A glutamate on a helix of the target, a DUF3240 family protein from Ferrovibrio sp., sat in the middle of the site, hydrogen-bonded to the backbone of an antibody Fv. All structures and binding changes here came from a model's assessment of each variant's predicted interface, not from experiment.

Target sequence: MTTQQACLTLLVPKAFEEKLADILLANPVAASAGFTIRDINAYGANITYRTAMERVHGRVQGVEVVVIVQETEASAVLDEIKQAMPGRGVVYRLNTISDAGEI

Starting Fv: VH: EVQLVQSGAEVKKPGSSVKVSCKASGYDFSLYALHWVRQAPGQGLEWIGYIYPYNDNTKYAQKFQGRVTLTSDKSTSTAYMELSSLRSEDTAVYYCARGLFALRGLDVWGQGTTVTVSS VL: DIQMTQSPSSLSASVGDRVTITCRASEHIDDDLSWYQQKPGKVPKLLIYNADELKEGVPSRFSGSGSGTDFTLTISSLQPEDVATYYCQHFDGQRLTFGQGTRLEIK

This is the structural model for those sequences.
């Protein structure tokens, strides 16, 4: 059976961007795969505000980080993030990828 | 529950070899480094090396290069450390420990295996 | 290889004392330093990683500080169960080095 590729998407408050990037670069799987980062703003009923400015604006500034790895690899990467960044508002999703490559 | 369970105590003669096993459970064995650390009686911790079972990559402390071999068996989730050309100063407790790349540290330790090298 | 030098090699302190143990790296290692506690007859236990971050479940009386080459482990109010040998450790992804250890005893 071929191991399935997956898109691991991590959403984290902007204050923790560098910490998350350092964790990914320290992990051989994530570092070899590479990752991309985009700035985001998060809105919604259940967001947690950490600063007075976030409470005033009703949004959390953050980053979206995308890592493409094999499904079995994603759980190990996530486990290390959970251990290194508990309670820091990291949200994730994992999606399967039907095809990926370089042209 | 993450656990590392090591093989039992060994008594060896100088010049022989020892092979210590470390069976992992409660996590994906292939995707974490497994380190080996020893502690001679009354002494501090001394790193031997690690294996990354995903691709069998190994790193050894310079002191042990040429005498130590680290291997793994993914089908049984078991790592092995073989130390050859034993000397009396190799008498120690040998630990396996799981490495976390993100923390750059050793978060779960085996119970230790006493190896005694004597005539 | 990087060398990690701990100081002092041993110390005695009274319950309730503030205890400080230091670790010096032979070259700049940013904050890539961990602290371990090994109680008599037990296996080592990770206390602190990244110089100042407490591992989950570690009592808050333990703290770490420092960056670069000079690092400190502090116990704010020593308890009887803190009798142990403490080790610093650096790992750069390739090679791992322990300090020689600091034995802590109660007066």
């Amino acid at each position: 059976m071929t191991t399935q590729q997956a898109c691991l998407t991590l959403l984290v408050p902007k204050a923790f961007e560098e910490k998350l990037a350092d964790i990914l670069l320290a992990n051989p799987v994530a570092a070899s795969a590479g990752f991309t980062i985009r700035d985001i703003n998060a809105y919604g009923a259940n967001i947690t505000y950490r600063t007075a400015m976030e409470r005033v604006h009703g949004r959390v500034q953050g980053v979206e980080v995308v890592v493409i790895v094999q499904e079995t690899e994603a759980s190990a990467v996530l486990d290390e993030i959970k251990q290194a960044m508990p309670g820091r508002g990291v949200v994730y999703r994992l999606n399967t990828i039907s095809d990926a490559g370089e042209i | 529950e993450v656990q590392l369970v090591q093989s039992g105590a060994e008594v060896k003669k100088p010049g022989s070899s020892v092979k210590v096993s470390c069976k992992a459970s409660g996590y994906d064995f292939s995707l974490y480094a497994l380190h080996w650390v020893r502690q001679a009686p009354g002494q501090g911790l001394e790193w031997i090396g690690y294996i990354y079972p995903y691709n069998d990559n190994t790193k050894y402390a310079q002191k042990f290069q040429g005498r130590v071999t680290l291997t793994s068996d993914k089908s049984t989730s078991t790592a092995y450390m073989e130390l050859s050309s034993l000397r009396s100063e190799d008498t120690a407790v040998y630990y396996c420990a799981r490495g976390l790349f993100a923390l750059r540290g050793l978060d779960v330790w085996g119970q230790g295996t006493t190896v005694t090298v004597s005539s | 290889d990087i060398q990690m030098t701990q100081s002092p090699s041993s110390l005695s302190a009274s319950v309730g004392d503030r205890v400080t143990i230091t670790c010096r790296a032979s070259e700049h290692i940013d904050d890539d330093l961990s602290w371990y506690q090994q109680k008599p007859g037990k296996v080592p236990k990770l206390l602190i990683y990244n110089a100042d971050e407490l591992k989950e479940g570690v009592p808050s009386r333990f703290s770490g500080s420092g960056s670069g080459t000079d690092f400190t482990l502090t116990i704010s109010s020593l308890q009887p169960e803190d009798v142990a040998t403490y080790y610093c450790q650096h790992f750069d992804g390739q090679r791992l080095t322990f300090g020689q250890g600091t034995r802590l005893e109660i007066k």

Numbering runs sequentially along each chain, not by an antibody scheme. The glutamate, target Glu80, lay against heavy-chain Leu100, Phe101 and Ala102 in CDR-H3. The other heavy-chain loops covered target Pro28, Glu73, Ala76 and Asp79, while the light chain reached target Gln83, Ala84, Lys19 and Arg88.

The first design, heavy-chain Y32G in CDR-H1, ranked lower than the start. The tyrosine had rested on target Ala76 and hydrogen-bonded to Asp79. Glycine has no side chain to do either, and the variant could not be placed reliably.

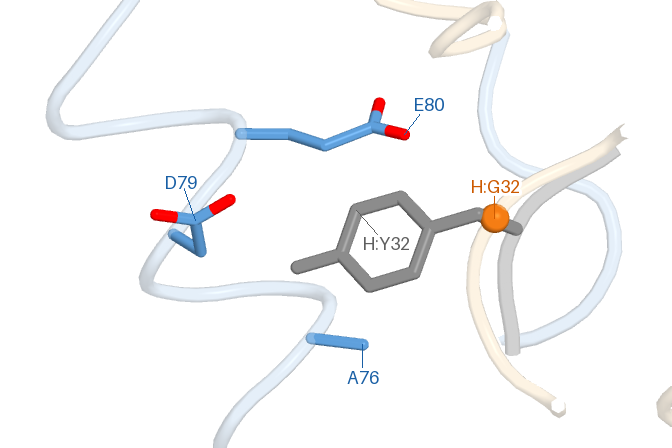
Heavy-chain Y32G laid onto the earlier pose, with the old side chain gray, the new residue orange, and target Ala76, Asp79 and Glu80 blue. In every panel, a dashed line is a polar contact in that particular model; a bond that most other predictions lack is treated as absent in the text.

Heavy-chain Y32D was predicted to bind far worse. No trustworthy pose emerged, but exchanging the ring for a carboxylate near target Asp79 and Glu80 plausibly added repulsion to the lost packing.

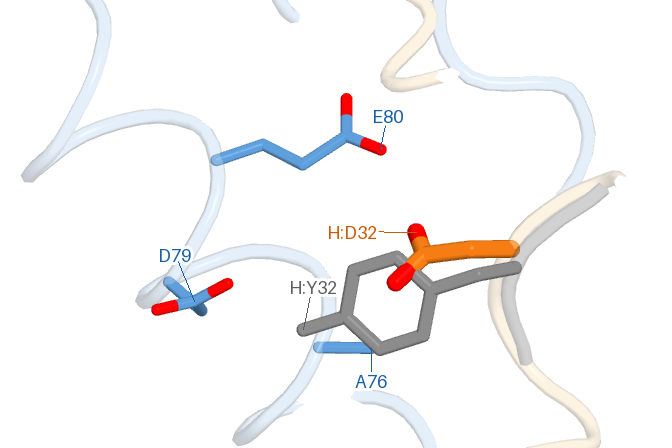
Heavy-chain Y32D laid onto the earlier pose, with target Ala76, Asp79 and Glu80.

Next door, heavy-chain L31I was computed to be unfavorable. Leucine had lain against target Glu73 and Ala76, whereas the isoleucine variant's placement was uncertain. The two are isomers, so shape was the likely difficulty.

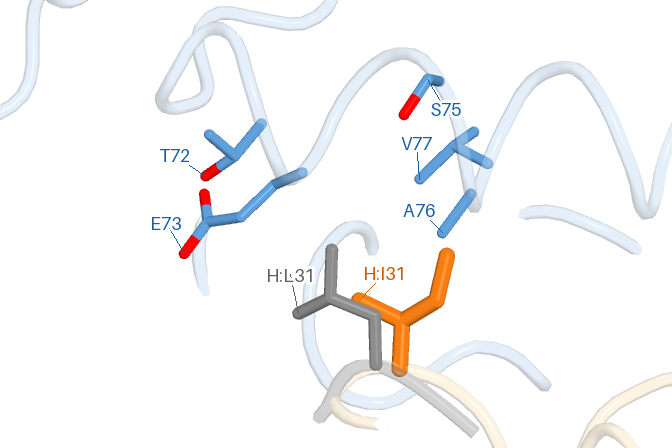
Heavy-chain L31I laid onto the earlier pose, near target Glu73 and Ala76.

Light-chain L96I, in CDR-L3, ranked higher and became the incumbent. Neither side chain touched the target consistently, so the contacts did not explain the gain.

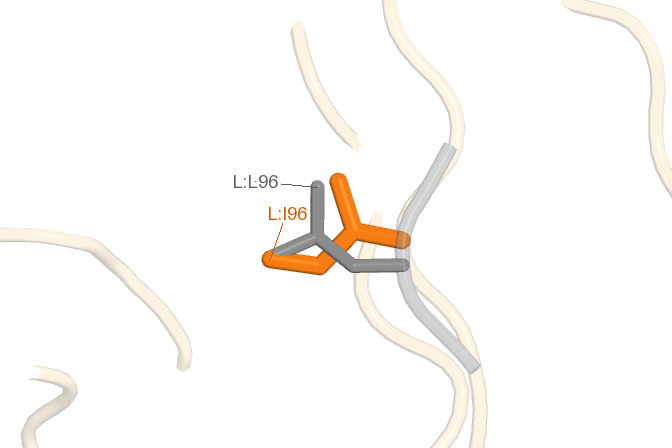
Light-chain L96I, with no target residue close enough to draw.

On that background, heavy-chain R104K in CDR-H3 was predicted to bind better and was also kept. Arginine had only grazed target Ala26, and lysine made no lasting contact. The positive charge stayed, and no new interaction accounted for the improvement.

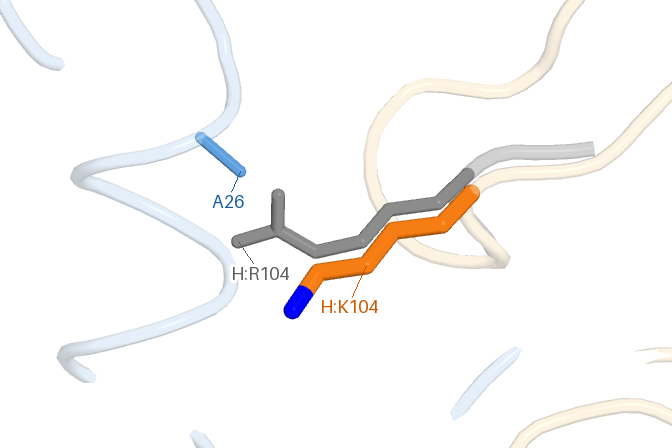
Heavy-chain R104K near target Ala26.

Heavy-chain Y52Q, in CDR-H2, ranked far below the incumbent. Glutamine still leaned on target Pro28, as tyrosine had, and light-chain Tyr49 gained packing on target Gln83. However, heavy-chain Tyr54 lost its hydrogen bond to target Glu73, heavy-chain Phe101 its packing on target Glu80, and light-chain Lys55 its hydrogen bond to target Gln83. Aromatic rings stack well on proline, and a flexible amide may have braced the interface less well.

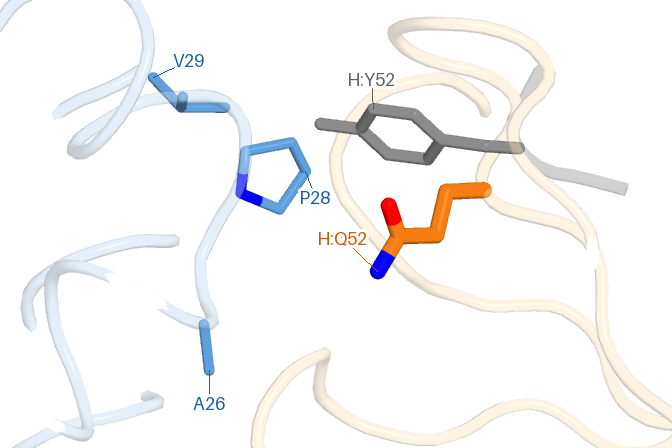
Heavy-chain Y52Q with target Ala26, Pro28 and Val29.

At the base of CDR-H3, heavy-chain R98P was computed to be strongly unfavorable. The arginine had merely brushed target Gln83, too little to explain so large a loss, and the variant had no dependable pose. Arginine may have supported the loop, a role that proline, with its constrained backbone, would fill poorly.

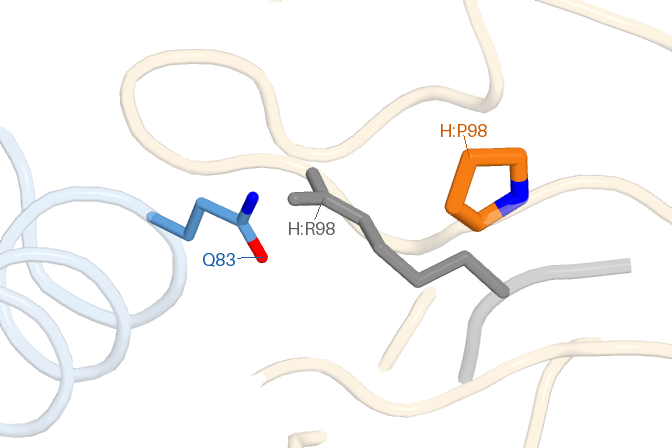
Heavy-chain R98P near target Gln83.

Light-chain E53R, in CDR-L2, was predicted to bind worse. Glutamate had formed salt bridges with target Lys19 and Arg88; arginine instead put a positive charge beside Arg88. A new hydrogen bond from light-chain Asn50 to target Lys19 apparently did not make up for the reversal.

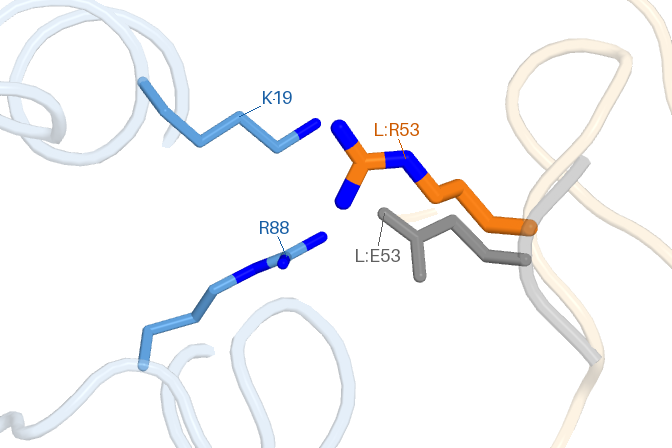
Light-chain E53R with target Lys19 and Arg88.

The design with heavy-chain Y52M ranked far lower. The tyrosine's seat on target Pro28 gave way to an uncertain placement. Taken with the glutamine result, this suggested that the proline favored a flat ring over a flexible chain, whether polar or greasy.

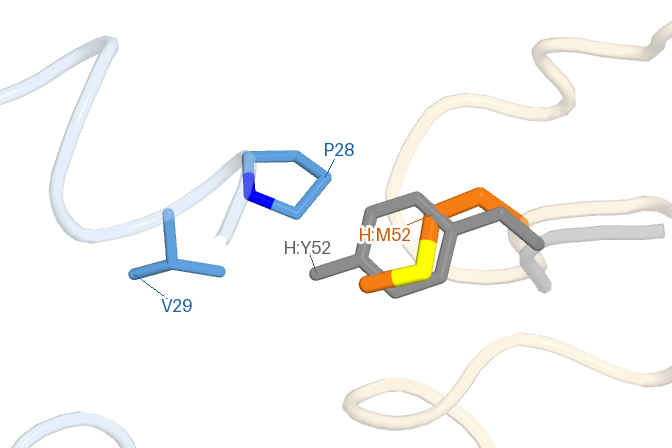
Heavy-chain Y52M with target Pro28 and Val29.

The framework mutation light-chain Y49M was predicted to bind much worse. Tyrosine had hydrogen-bonded to the backbone of target Gln83 and pressed against Ala84, while methionine, lacking both ring and hydroxyl, scarcely reached Gln83. Light-chain Lys55 also lost its bond to that glutamine, and heavy-chain Tyr54 and Phe101 came off target Val29 and Asn27, respectively. The tyrosine may therefore have helped seat the whole Fv.

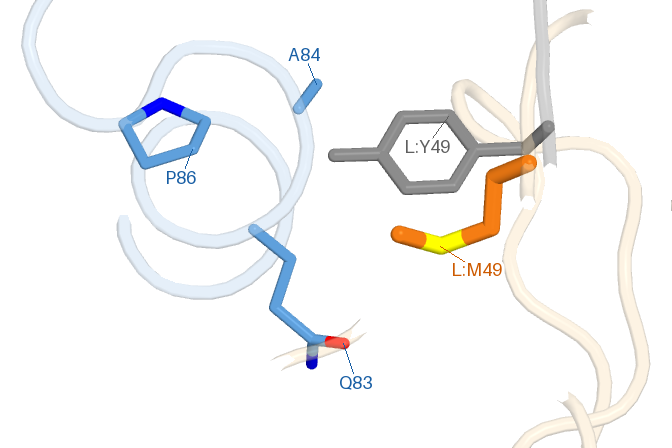
Light-chain Y49M with target Gln83, Ala84 and Pro86.

Heavy-chain R98V ranked far beneath the incumbent. Again arginine's marginal contact with target Gln83 was replaced by an unreliable pose. Since valine also fared badly, proline's backbone was unlikely to be the whole story; arginine's length or charge probably mattered.

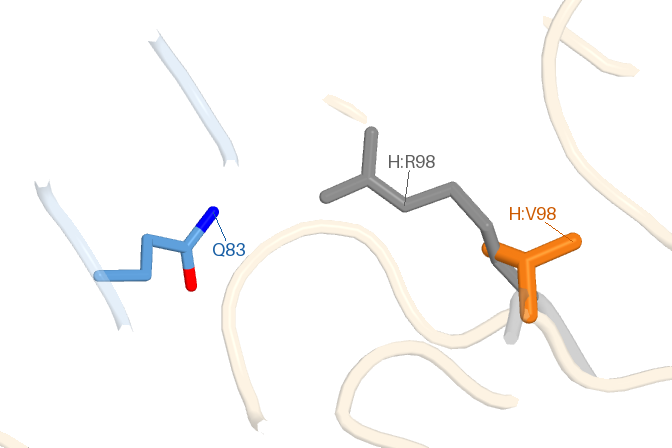
Heavy-chain R98V laid onto the earlier pose, near target Gln83.

Heavy-chain Y32L was computed to be highly unfavorable. Leucine settled against target Glu80, giving up the tyrosine's contact with Ala76 and hydrogen bond to Asp79. Heavy-chain Tyr54 also left target Val29, and light-chain Tyr49 no longer lay on target Ala84. Hydrophobic bulk seemed no substitute for a long ring tipped with a hydroxyl.

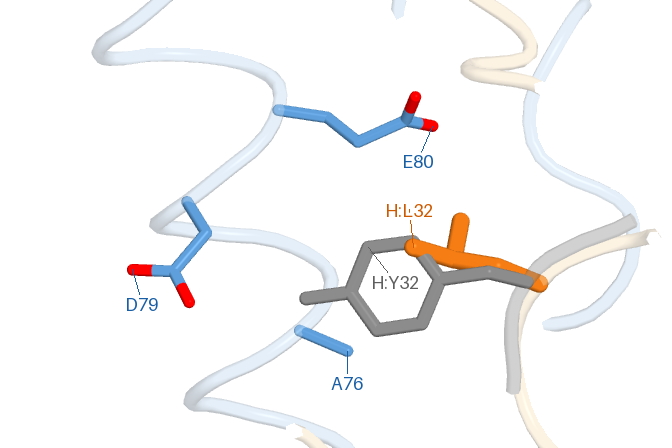
Heavy-chain Y32L with target Ala76, Asp79 and Glu80.

In CDR-H3, heavy-chain F101T was predicted to bind far worse. Phenylalanine had spanned target Asn27, Pro28 and Glu80, with a backbone hydrogen bond to the glutamate. The threonine variant could not be positioned with confidence; its small, branched side chain was probably unable to bridge those separate stretches of the target.

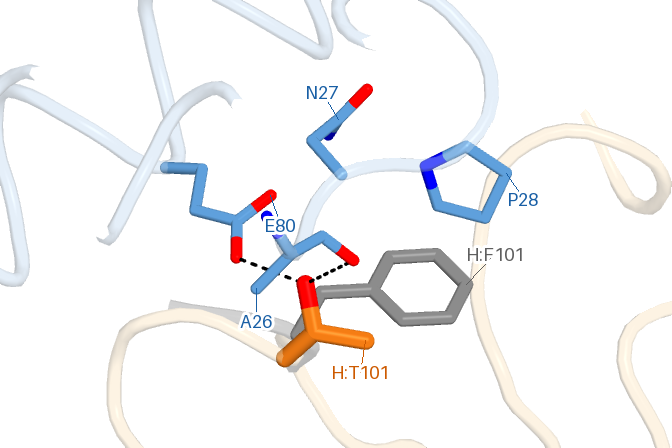
Heavy-chain F101T with target Ala26, Asn27, Pro28 and Glu80.

Heavy-chain D107V, in the same loop, was computed to be favorable and joined the incumbent. Aspartate had skimmed target Gln83, and valine held no persistent contact. Elsewhere, heavy-chain Arg98 gained a salt bridge to target Asp79 and heavy-chain Tyr32 closed onto target Glu80, although light-chain Lys55 lost its hydrogen bond to target Gln83. An arginine and an aspartate often pair across the base of CDR-H3, so removing the aspartate may have freed the arginine to face the target. It also took a negative charge away from the vicinity of an acidic helix.

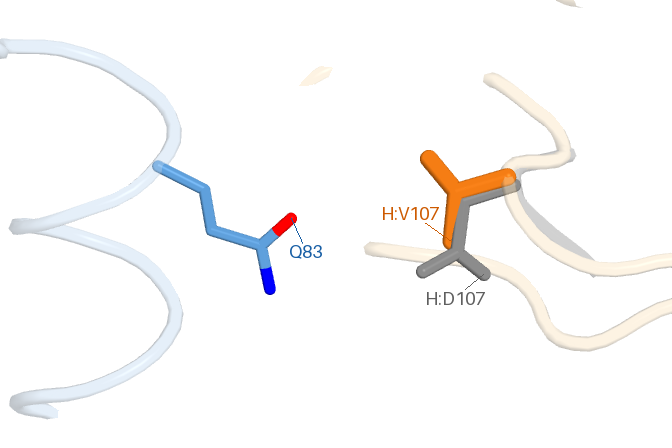
Heavy-chain D107V near target Gln83.

Light-chain E53Y ranked lower than this new incumbent. The ring lay against target Arg88, but the salt bridges to Lys19 and Arg88 were gone. As with arginine at this position, the loss of a complementary charge was the likely cost.

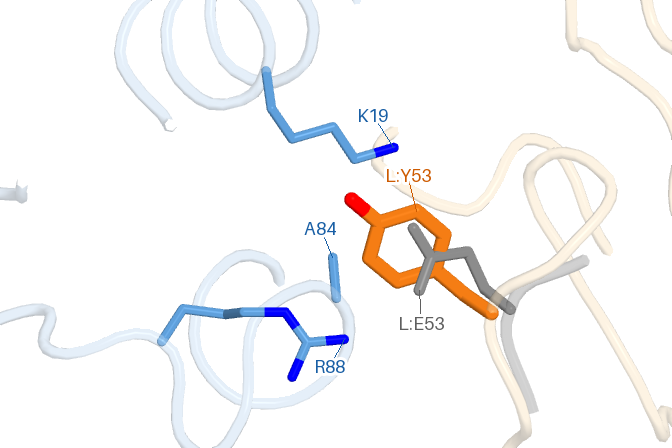
Light-chain E53Y with target Lys19, Ala84 and Arg88.

Heavy-chain L31I, repeated on the current background, was predicted to bind much worse. Isoleucine kept the contact with target Ala76 but not with Glu73, and light-chain Tyr49 lost both its packing on target Ala84 and its hydrogen bond to that residue's backbone. Branching closer to the main chain may have shortened the side chain's reach and shifted the fit.

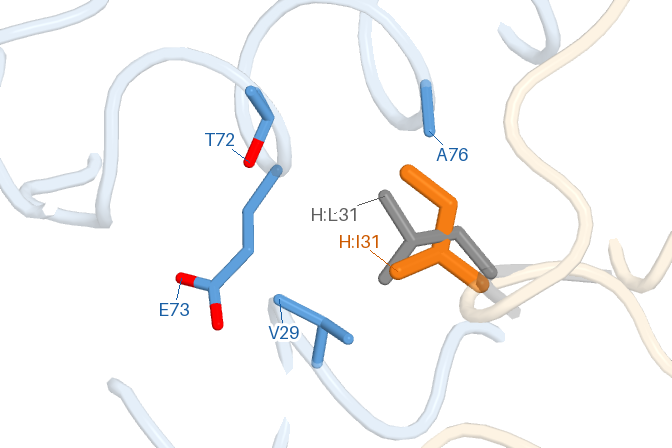
Heavy-chain L31I with target Val29, Thr72, Glu73 and Ala76.

The reversion light-chain I96L ranked about level with the incumbent, which kept its isoleucine. Neither residue engaged the target steadily, and the earlier advantage of isoleucine was not evident on this background.

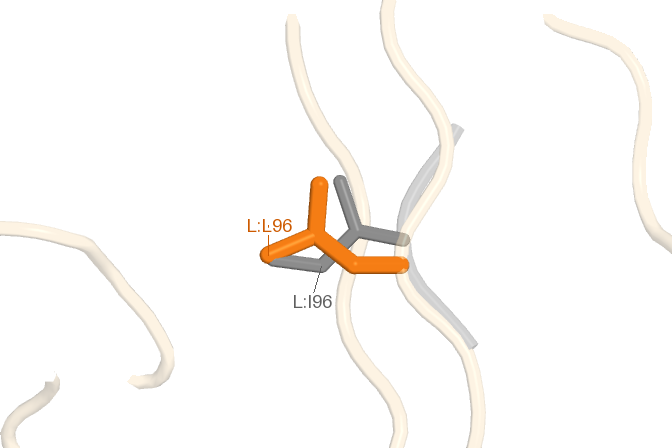
Light-chain I96L, with no target residue near enough to show.

Heavy-chain A102K, in CDR-H3, was computed to be very unfavorable. Alanine had nestled against target Ile23 and Glu80, its backbone hydrogen-bonded to the latter. The lysine variant gave no reliable pose. Although its charge would complement the glutamate, there was probably too little room for so long a side chain.

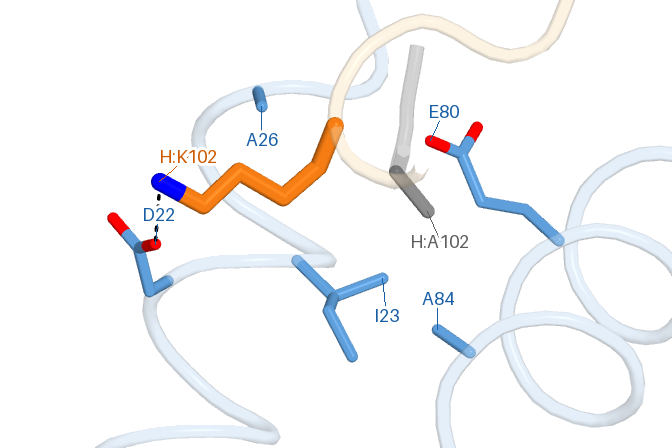
Heavy-chain A102K with target Asp22, Ile23, Ala26, Glu80 and Ala84.

The best design overall carried light-chain L96I with heavy-chain R104K and D107V. It ranked far higher than the start, and its interface was predicted with moderate confidence.

Final Fv: VH: EVQLVQSGAEVKKPGSSVKVSCKASGYDFSLYALHWVRQAPGQGLEWIGYIYPYNDNTKYAQKFQGRVTLTSDKSTSTAYMELSSLRSEDTAVYYCARGLFALKGLVVWGQGTTVTVSS VL: DIQMTQSPSSLSASVGDRVTITCRASEHIDDDLSWYQQKPGKVPKLLIYNADELKEGVPSRFSGSGSGTDFTLTISSLQPEDVATYYCQHFDGQRITFGQGTRLEIK

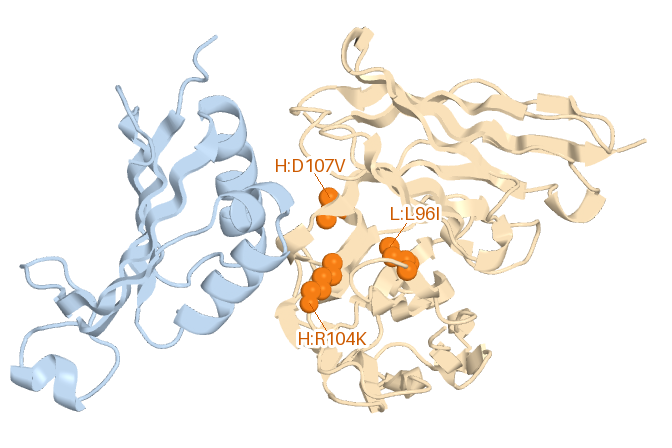
The whole final complex, with the target pale blue, the binder pale orange and the side chains that differ from the start as orange spheres.

Against this target, the predictions favored a CDR-H3 that presented its backbone to target Glu80, with a large aromatic at heavy-chain 101 reaching target Asn27 and Pro28 and a small residue at heavy-chain 102 against target Ile23. Around that core they favored tyrosines: heavy-chain 32 at target Ala76 and Asp79, heavy-chain 52 on target Pro28, and light-chain 49 at target Gln83 and Ala84. Leucine suited heavy-chain 31 better than isoleucine. Heavy-chain Tyr54, Leu100 and Leu103 also made contact but were never varied.

The preferred charges complemented the target's, with glutamate at light-chain 53 facing target Lys19 and Arg88, and arginine at heavy-chain 98 facing target Asp79 once heavy-chain 107 was valine. The changes to avoid were replacing the interface rings with small or aliphatic side chains, crowding the alanine, removing that arginine, and setting like charges together. Every predicted gain came from a position that itself had little or no contact with the target.